Biochemist: The target is tRNA(Phe) 7-((3-amino-3-carboxypropyl)-4-demethylwyosine(37)-N(4))-methyltransferase from Archaeoglobus fulgidus.

Target sequence: MMWEQFKKEKLRGYLEAKNQRKVDFDIVELLDLINSFDDFVTLSSCSGRIAVVDLEKPGDKASSLFLGKWHEGVEVSEVAEAALRSRKVAWLIQYPPIIHVACRNIGAAKLLMNAANTAGFRRSGVISLSNYVVEIASLERIELPVAEKGLMLVDDAYLSYVVRWANEKLLKGKEKLGRLQEALESLQRENAYCSD

Starting nanobody, numbered sequentially: QVQLVESGGGMVQPGGSLRLSCAASGFSIRYVNSSWVRRAPGKGPEWVSYIKSRGGETIYADSVKGRFTISRDNAKNTLYLQMNSLKPEDTALYYCARNLGKSPHNPDYWGQGTQVTVSS

Predicted starting complex, target first:
Amino acid sequence: MMWEQFKKEKLRGYLEAKNQRKVDFDIVELLDLINSFDDFVTLSSCSGRIAVVDLEKPGDKASSLFLGKWHEGVEVSEVAEAALRSRKVAWLIQYPPIIHVACRNIGAAKLLMNAANTAGFRRSGVISLSNYVVEIASLERIELPVAEKGLMLVDDAYLSYVVRWANEKLLKGKEKLGRLQEALESLQRENAYCSD
Amino acid sequence: QVQLVESGGGMVQPGGSLRLSCAASGFSIRYVNSSWVRRAPGKGPEWVSYIKSRGGETIYADSVKGRFTISRDNAKNTLYLQMNSLKPEDTALYYCARNLGKSPHNPDYWGQGTQVTVSS
């Protein structure tokens, strides 16, 4: 498939998802900016989140149920309320941001990876050679059990401590996304300057 | 390290104005909710004002509505409180605070405060 047709198809999917409010509000401006470059198209994204998930162990996706899911910082009471609804084990999970971007060629992928590295996404890399898909990701996360079958496994002080750190890590992820946006805006201005 | 440093307090006559500043470091105020909290002599903390990171919505305690204005400058990483028509009951130690959650009543960091004294 030629790049122009591939990008048109993927961009249509993104615009449909955005119109249906299926794209996280916090990342829409960044995704629009990435997609504004001729050589990029976004494939998937998450701005990061905090969740309480009911499952027996991490990675058990087929049987998992979100008891709570937040794209902003959370109150300890919100986490506790969600955890008390568990029927298996309630896991507090903080997910870092992740973006997948297809690139027209390896030069574009290199440019994007350099911007991501500057923003603090130091584990970014090409994960597919077919369309030079770059994964922009941070690997930092929190993942721990907090309740079992509706009974808290941890005391209030411990829960407050880990929720505070989950919120801190969420904030750090948003700051990295902000720096990535600044890096790409700067790159866009340099191209405009050189064209003049 | 997360740090919040308040300034701009002082003595002022009733009906006067003051502008408080809060310099944040170690994090970006753009991505968090922020608030002002005050503690009058012999009293517990009282939430004063709140500004959301998303959309910049501002919320005020009833006792200060129409007189106080919260604002921020994301580029300077600084939060402000403009206080007009000051009354003796506004006398307090004023703290700026970071709120990682949605509630204005549960800050996770605050500074040492700046004293505001309203008296003849």
């Amino acid at each position: 498939m030629m790049w122009e047709q591939f990008k048109k198809e993927k961009l249509r999917g993104y615009l449909e998802a955005k119109n249906q409010r299926k794209v996280d509000f916090d990342i829409v401006e960044l995704l629009d900016l990435i997609n504004s470059f001729d050589d990029f198209v976004t494939l998937s994204s998450c701005s990061g989140r905090i969740a309480v998930v009911d499952l027996e162990k991490p990675g058990d996706k087929a049987s998992s149920l979100f008891l709570g899911k937040w794209h902003e910082g959370v109150e300890v009471s919100e986490v506790a309320e969600a955890a008390l609804r568990s029927r298996k084990v309630a896991w507090l999970i903080q997910y870092p941001p992740i973006i997948h971007v297809a690139c027209r060629n390896i030069g574009a992928a290199k440019l994007l990876m350099n911007a991501a590295n500057t923003a603090g996404f130091r584990r970014s890399g090409v994960i597919s050679l077919s369309n030079y898909v770059v994964e922009i990701a941070s690997l930092e996360r929190i993942e721990l059990p907090v309740a079992e079958k509706g009974l808290m496994l941890v005391d209030d002080a411990y829960l407050s401590y880990v929720v505070r750190w989950a919120n801190e890590k969420l904030l750090k992820g948003k700051e990295k996304l902000g720096r990535l946006q600044e890096a790409l805006e700067s790159l866009q201005r340099e191209n405009a300057y050189c064209s003049d | 390290q997360v740090q919040l440093v308040e300034s701009g307090g002082g003595m002022v006559q009733p009906g006067g104005s003051l502008r408080l500043s809060c310099a944040a470091s170690g994090f970006s105020i753009r991505y968090v909710n922020s608030s002002w909290v005050r503690r009058a002599p012999g009293k517990g903390p009282e939430w004063v004002s709140y500004i959301k990171s998303r959309g910049g919505e501002t919320i005020y305690a009833d006792s200060v509505k129409g007189r106080f204005t919260i604002s921020r400058d994301n580029a300077k990483n600084t939060l402000y409180l403009q206080m007009n028509s000051l009354k003796p009951e506004d006398t307090a130690l004023y703290y700026c605070a970071r709120n990682l959650g949605k509630s204005p009543h549960n800050p996770d960091y605050w500074g040492q405060g700046t004293q505001v004294t309203v008296s003849s």

Structural biologist: Every structure we discuss, and every gain, loss or lack of change, is computed rather than measured.

Biochemist: What does P107A, in the nanobody's CDR3, do?

Structural biologist: It is expected to reduce affinity, so the starting design stays. Neither proline nor alanine here has a steady target contact. Elsewhere, binder L100 and Y109 gain packing against target L171 and R164, respectively, while binder S103 stops resting on target E75. Proline may help by holding the loop's shape.

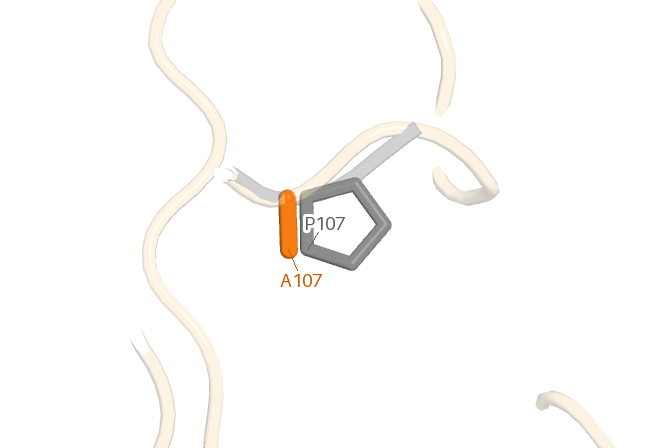
P107A, with the old side chain gray and the new one orange; target residues, blue in close-ups, are too distant to appear here. Only one of the repeated predictions is pictured each time, with dashes for its possible hydrogen bonds; the text follows the consensus of the predictions, so the two can differ.

Biochemist: And K102N, in the same loop?

Structural biologist: Predicted affinity is higher, and this becomes the current lead. Lysine offers only a backbone hydrogen bond to target E75. Asparagine keeps it and adds hydrogen bonds to target E78 and the backbone of G73, suggesting that a short amide suits this spot.

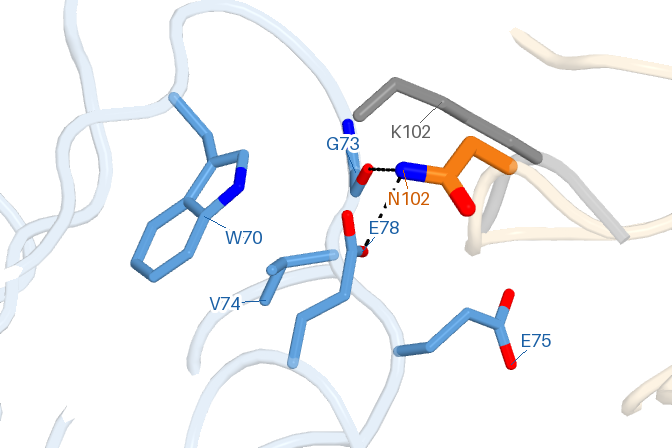
K102N beside target W70, G73, V74, E75 and E78.

Biochemist: What about S103N next door?

Structural biologist: It is predicted to be slightly deleterious and is not kept. Either residue lies against target E75 and bonds to it through the backbone. However, binder N102 loses its bonds to target G73 and E78, which may account for the small cost.

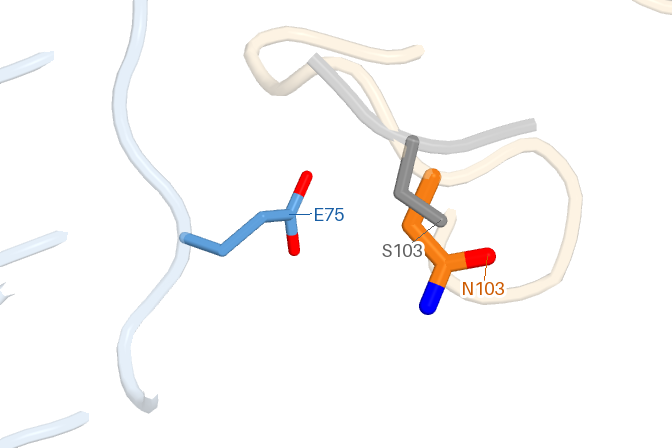
S103N with target E75.

Biochemist: How does S28H in CDR1 fare?

Structural biologist: It is predicted to be neutral, so serine stays. Histidine retains the packing and backbone hydrogen bond with target E175 and adds another bond to it. Binder K52 gains a salt bridge to target E72, but binder R54 nears the like-charged target K174, and binder N102 and N106 lose bonds to target G73 and E75. These shifts may cancel.

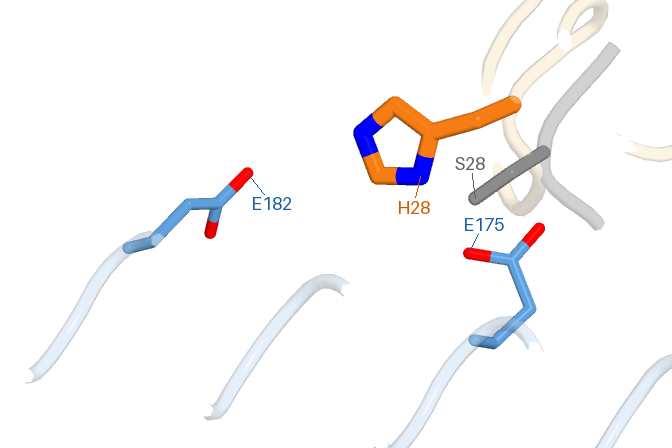
S28H with target E175 and E182.

Biochemist: What happens with R54L/N102R, spanning CDR2 and CDR3?

Structural biologist: Predicted affinity is probably lower, and the current lead stands. Binder R54 lies against target F25 and E72 and forms a salt bridge with D26, whereas leucine merely grazes D26. Arginine at 102 keeps the bonds to target G73 and E75, pairs with E78 and leans on E72. The losses at 54 may outweigh that, but this round cannot separate the substitutions.

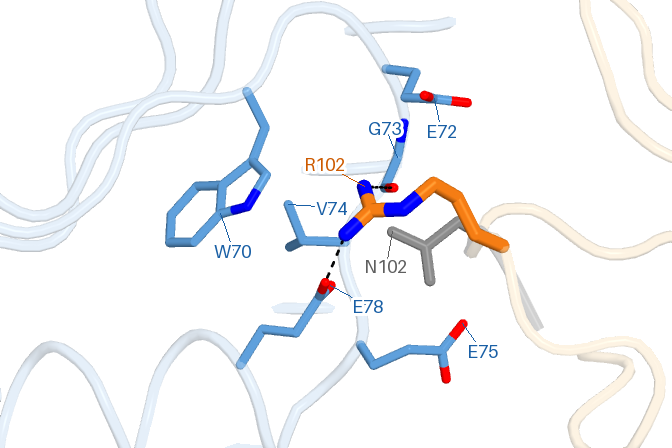
N102R among target W70, E72, G73, E75 and E78.

Biochemist: And Y31K in CDR1?

Structural biologist: That is expected to be a far weaker binder and is dropped. Tyrosine rests against K174 and E175 on a target helix. With lysine, no reliable binding arrangement emerges, so I can only infer that the ring's broad surface matters, or that a positive charge sits poorly beside target K174.

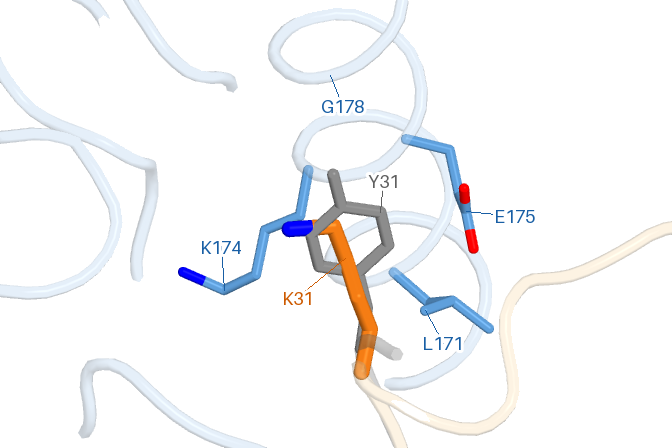
Y31K with target L171, K174, E175 and G178.

Biochemist: What does N102K/S103N give?

Structural biologist: The pair is expected to reduce affinity and is set aside. Position 103 keeps its contacts. Lysine meets target E72 and forms a salt bridge with E78, but lacks asparagine's bond to the G73 backbone. Binder L100 also loses its packing on target E168, and binder R54 approaches target K174. An added charge pair apparently does not compensate.

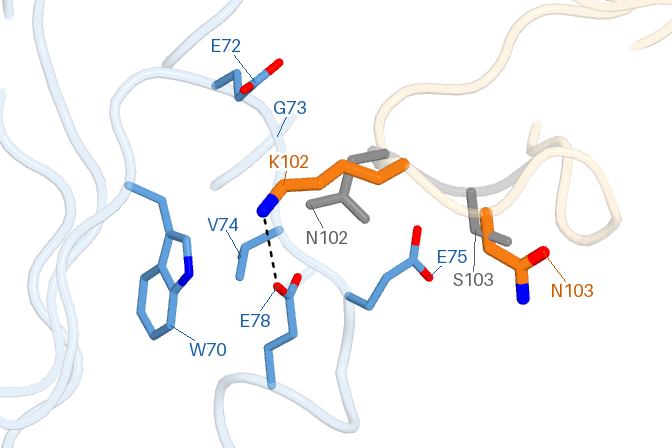
N102K/S103N near target E72, G73, E75 and E78.

Biochemist: How about N102Y?

Structural biologist: Predicted affinity is far lower, so asparagine remains. The complex cannot be modelled with confidence, leaving no new contacts to inspect. A bulky ring may not fit where the small amide bonds to target G73 and E78.

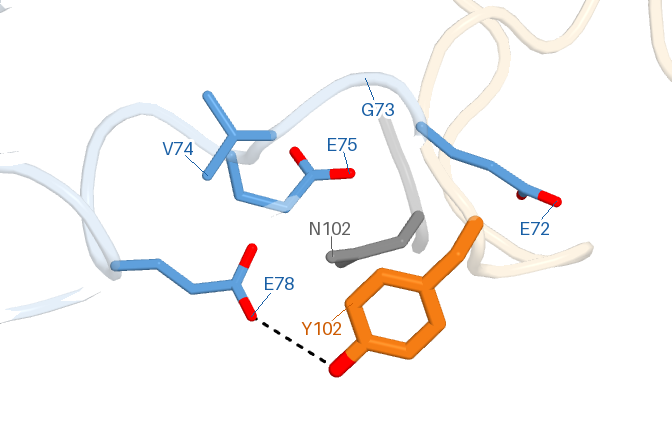
N102Y alongside target E72, G73, V74, E75 and E78.

Biochemist: And G101L/S103R, on either side of it?

Structural biologist: This is predicted to be strongly deleterious and is discarded. Binder G101 lightly brushes target G73, V74, E75 and N167, while binder S103 sits against E75. The variant has no trustworthy placement on the target. Crowding is plausible, though neither substitution can be blamed individually.

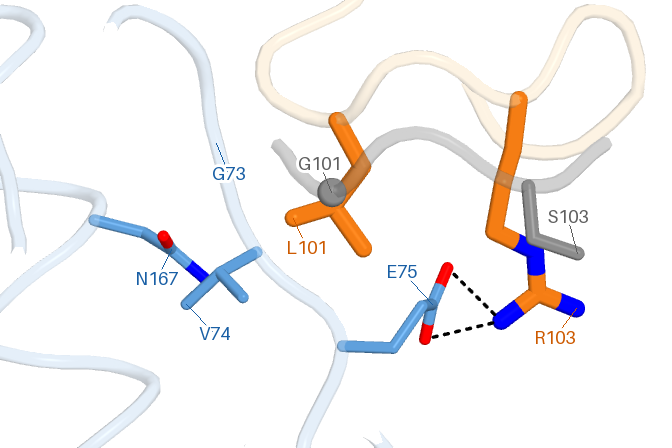
G101L/S103R with target G73, V74, E75 and N167.

Biochemist: What comes of R54Y/D108W?

Structural biologist: It is expected to reduce affinity sharply, leaving the current lead in place. It removes the salt bridges from binder R54 to target D26 and from binder D108, in CDR3, to target R164. Removing the aspartate should also ease repulsion from target E168, but the structure is too uncertain to show what either aromatic residue does.

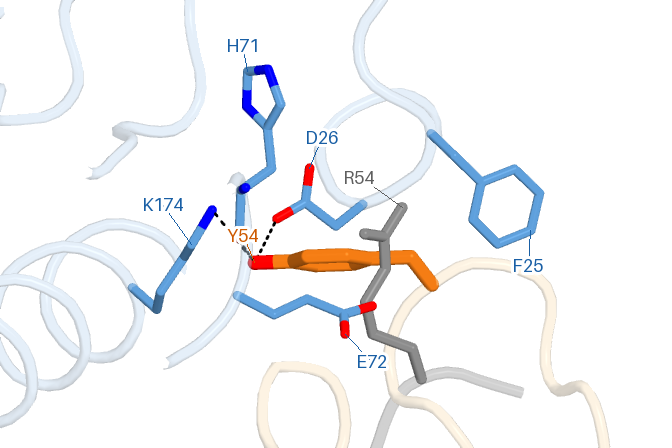
R54Y with target F25, D26, H71, E72 and K174.

Biochemist: What about R54F alone?

Structural biologist: It is expected to be a weaker binder and is not adopted. Phenylalanine lies against target D26 and K174, giving up arginine's salt bridge and its packing on F25 and E72. A new salt bridge between binder K52 and target E72 seems insufficient to make up the difference.

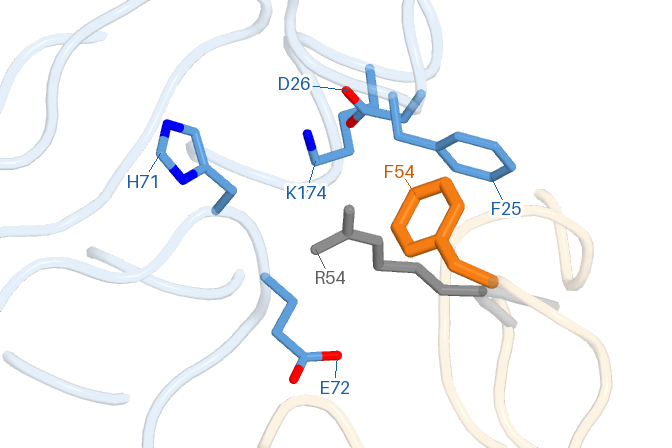
R54F beside target F25, D26, H71, E72 and K174.

Biochemist: And R54I?

Structural biologist: Predicted affinity is about the same, and arginine is retained. Isoleucine loses the salt bridge to target D26 but preserves the packing against F25 and E72. Since leucine and phenylalanine both lose that packing, I infer that it matters more than the charge.

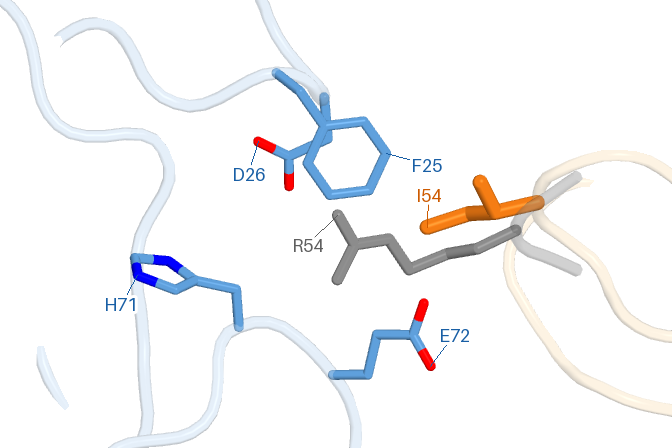
R54I near target F25, D26, H71 and E72.

Biochemist: How does N99H/S103N in CDR3 turn out?

Structural biologist: It is expected to enhance affinity, and both substitutions join K102N in the current lead. Position 99 has no steady target contact before or after, and 103 holds target E75 as before. Binder R54 gains a hydrogen bond to the backbone of target H71 while nearing K174, and binder N102 loses its bond to target G73. Because S103N alone is slightly unfavorable, histidine seems to supply the benefit in this pairing, perhaps through loop shape. The contacts do not clearly explain it.

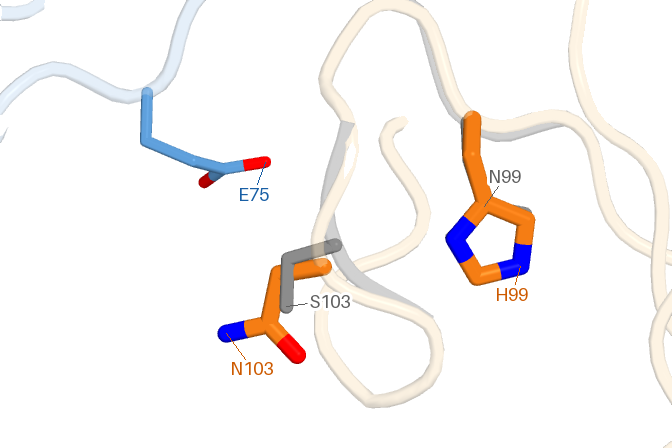
N99H/S103N with target E75.

Biochemist: What does S53Y in CDR2 do?

Structural biologist: It is predicted to be slightly beneficial and is carried forward. Serine has no lasting contact with the target, whereas tyrosine both rests on target D26 and hydrogen-bonds to it. The longer side chain probably brings a hydroxyl within reach of this acidic loop.

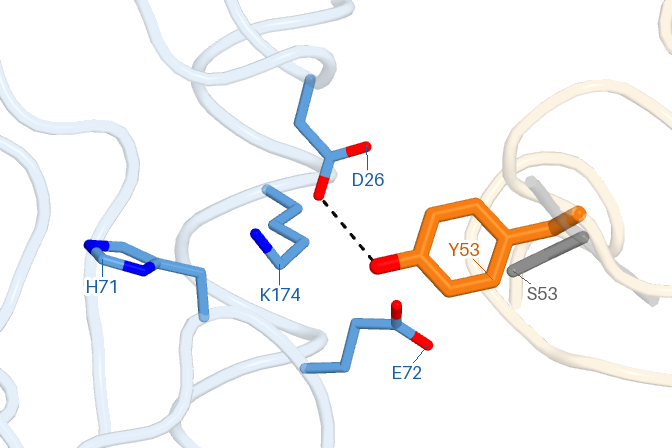
S53Y with target D26, H71, E72 and K174.

Biochemist: And G101V, back in CDR3?

Structural biologist: The substitution is predicted to be neutral, so glycine stays. Valine fits against target G73, V74 and E75, which glycine only skims. New hydrogen bonds link binder N33, L100 and N103 to target E72, G73 and E75, respectively. But binder N102 and N103 lose their backbone bonds to E75, and N103 its packing there, so the exchange appears even.

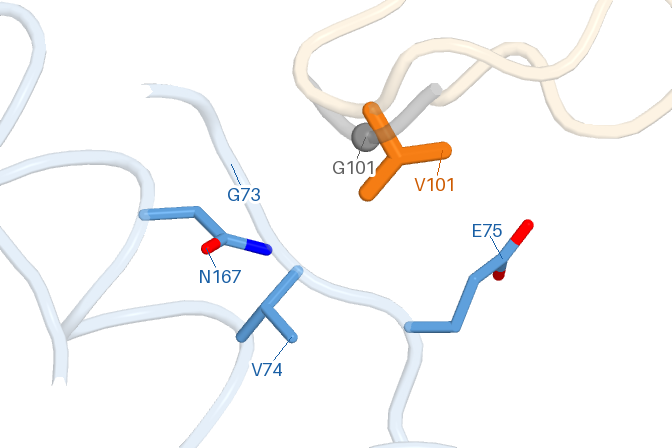
G101V beside target G73, V74, E75 and N167.

Biochemist: Which design is best overall?

Structural biologist: The one carrying S53Y/N99H/K102N/S103N. It is expected to be a far stronger binder than the starting nanobody, although confidence in its modelled interface is moderate.

Final sequence: QVQLVESGGGMVQPGGSLRLSCAASGFSIRYVNSSWVRRAPGKGPEWVSYIKYRGGETIYADSVKGRFTISRDNAKNTLYLQMNSLKPEDTALYYCARHLGNNPHNPDYWGQGTQVTVSS

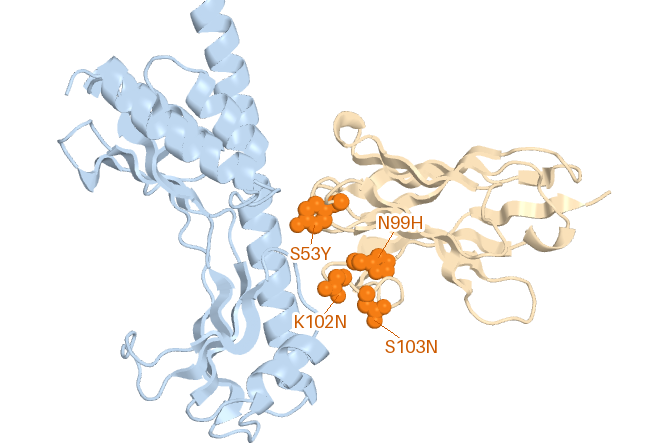
The whole final complex, with the target pale blue, the binder pale orange and the S53Y/N99H/K102N/S103N side chains as orange spheres.

Biochemist: So what does this target want from a binder?

Structural biologist: The predictions favor hydrogen bonding and well-fitted packing on a largely acidic surface. Along the target's helix, binder Y31 covers K174 and E175, binder S28 bonds to E175, and binder V32 and L100 supply nonpolar contact with L171 and with N167 and E168. Binder R98 and R30 pair with target E168 and E29.

At the target's loops, they favor tyrosine at binder position 53 to reach D26, and arginine or isoleucine at 54 to lie against F25 and E72. Compact polar residues at 102, 103 and 106 hold target E75, partly through their backbones. Asparagine is preferred at 102, although its extra hydrogen bonds are absent from the final model. Binder P107, and H99 together with N103, appear to help indirectly.

They disfavor lysine at 31, aromatic rings at 54 or 102, and enlarging 101 and 103 together. Despite the acidic surface, no variant that introduces lysine or arginine has higher predicted affinity.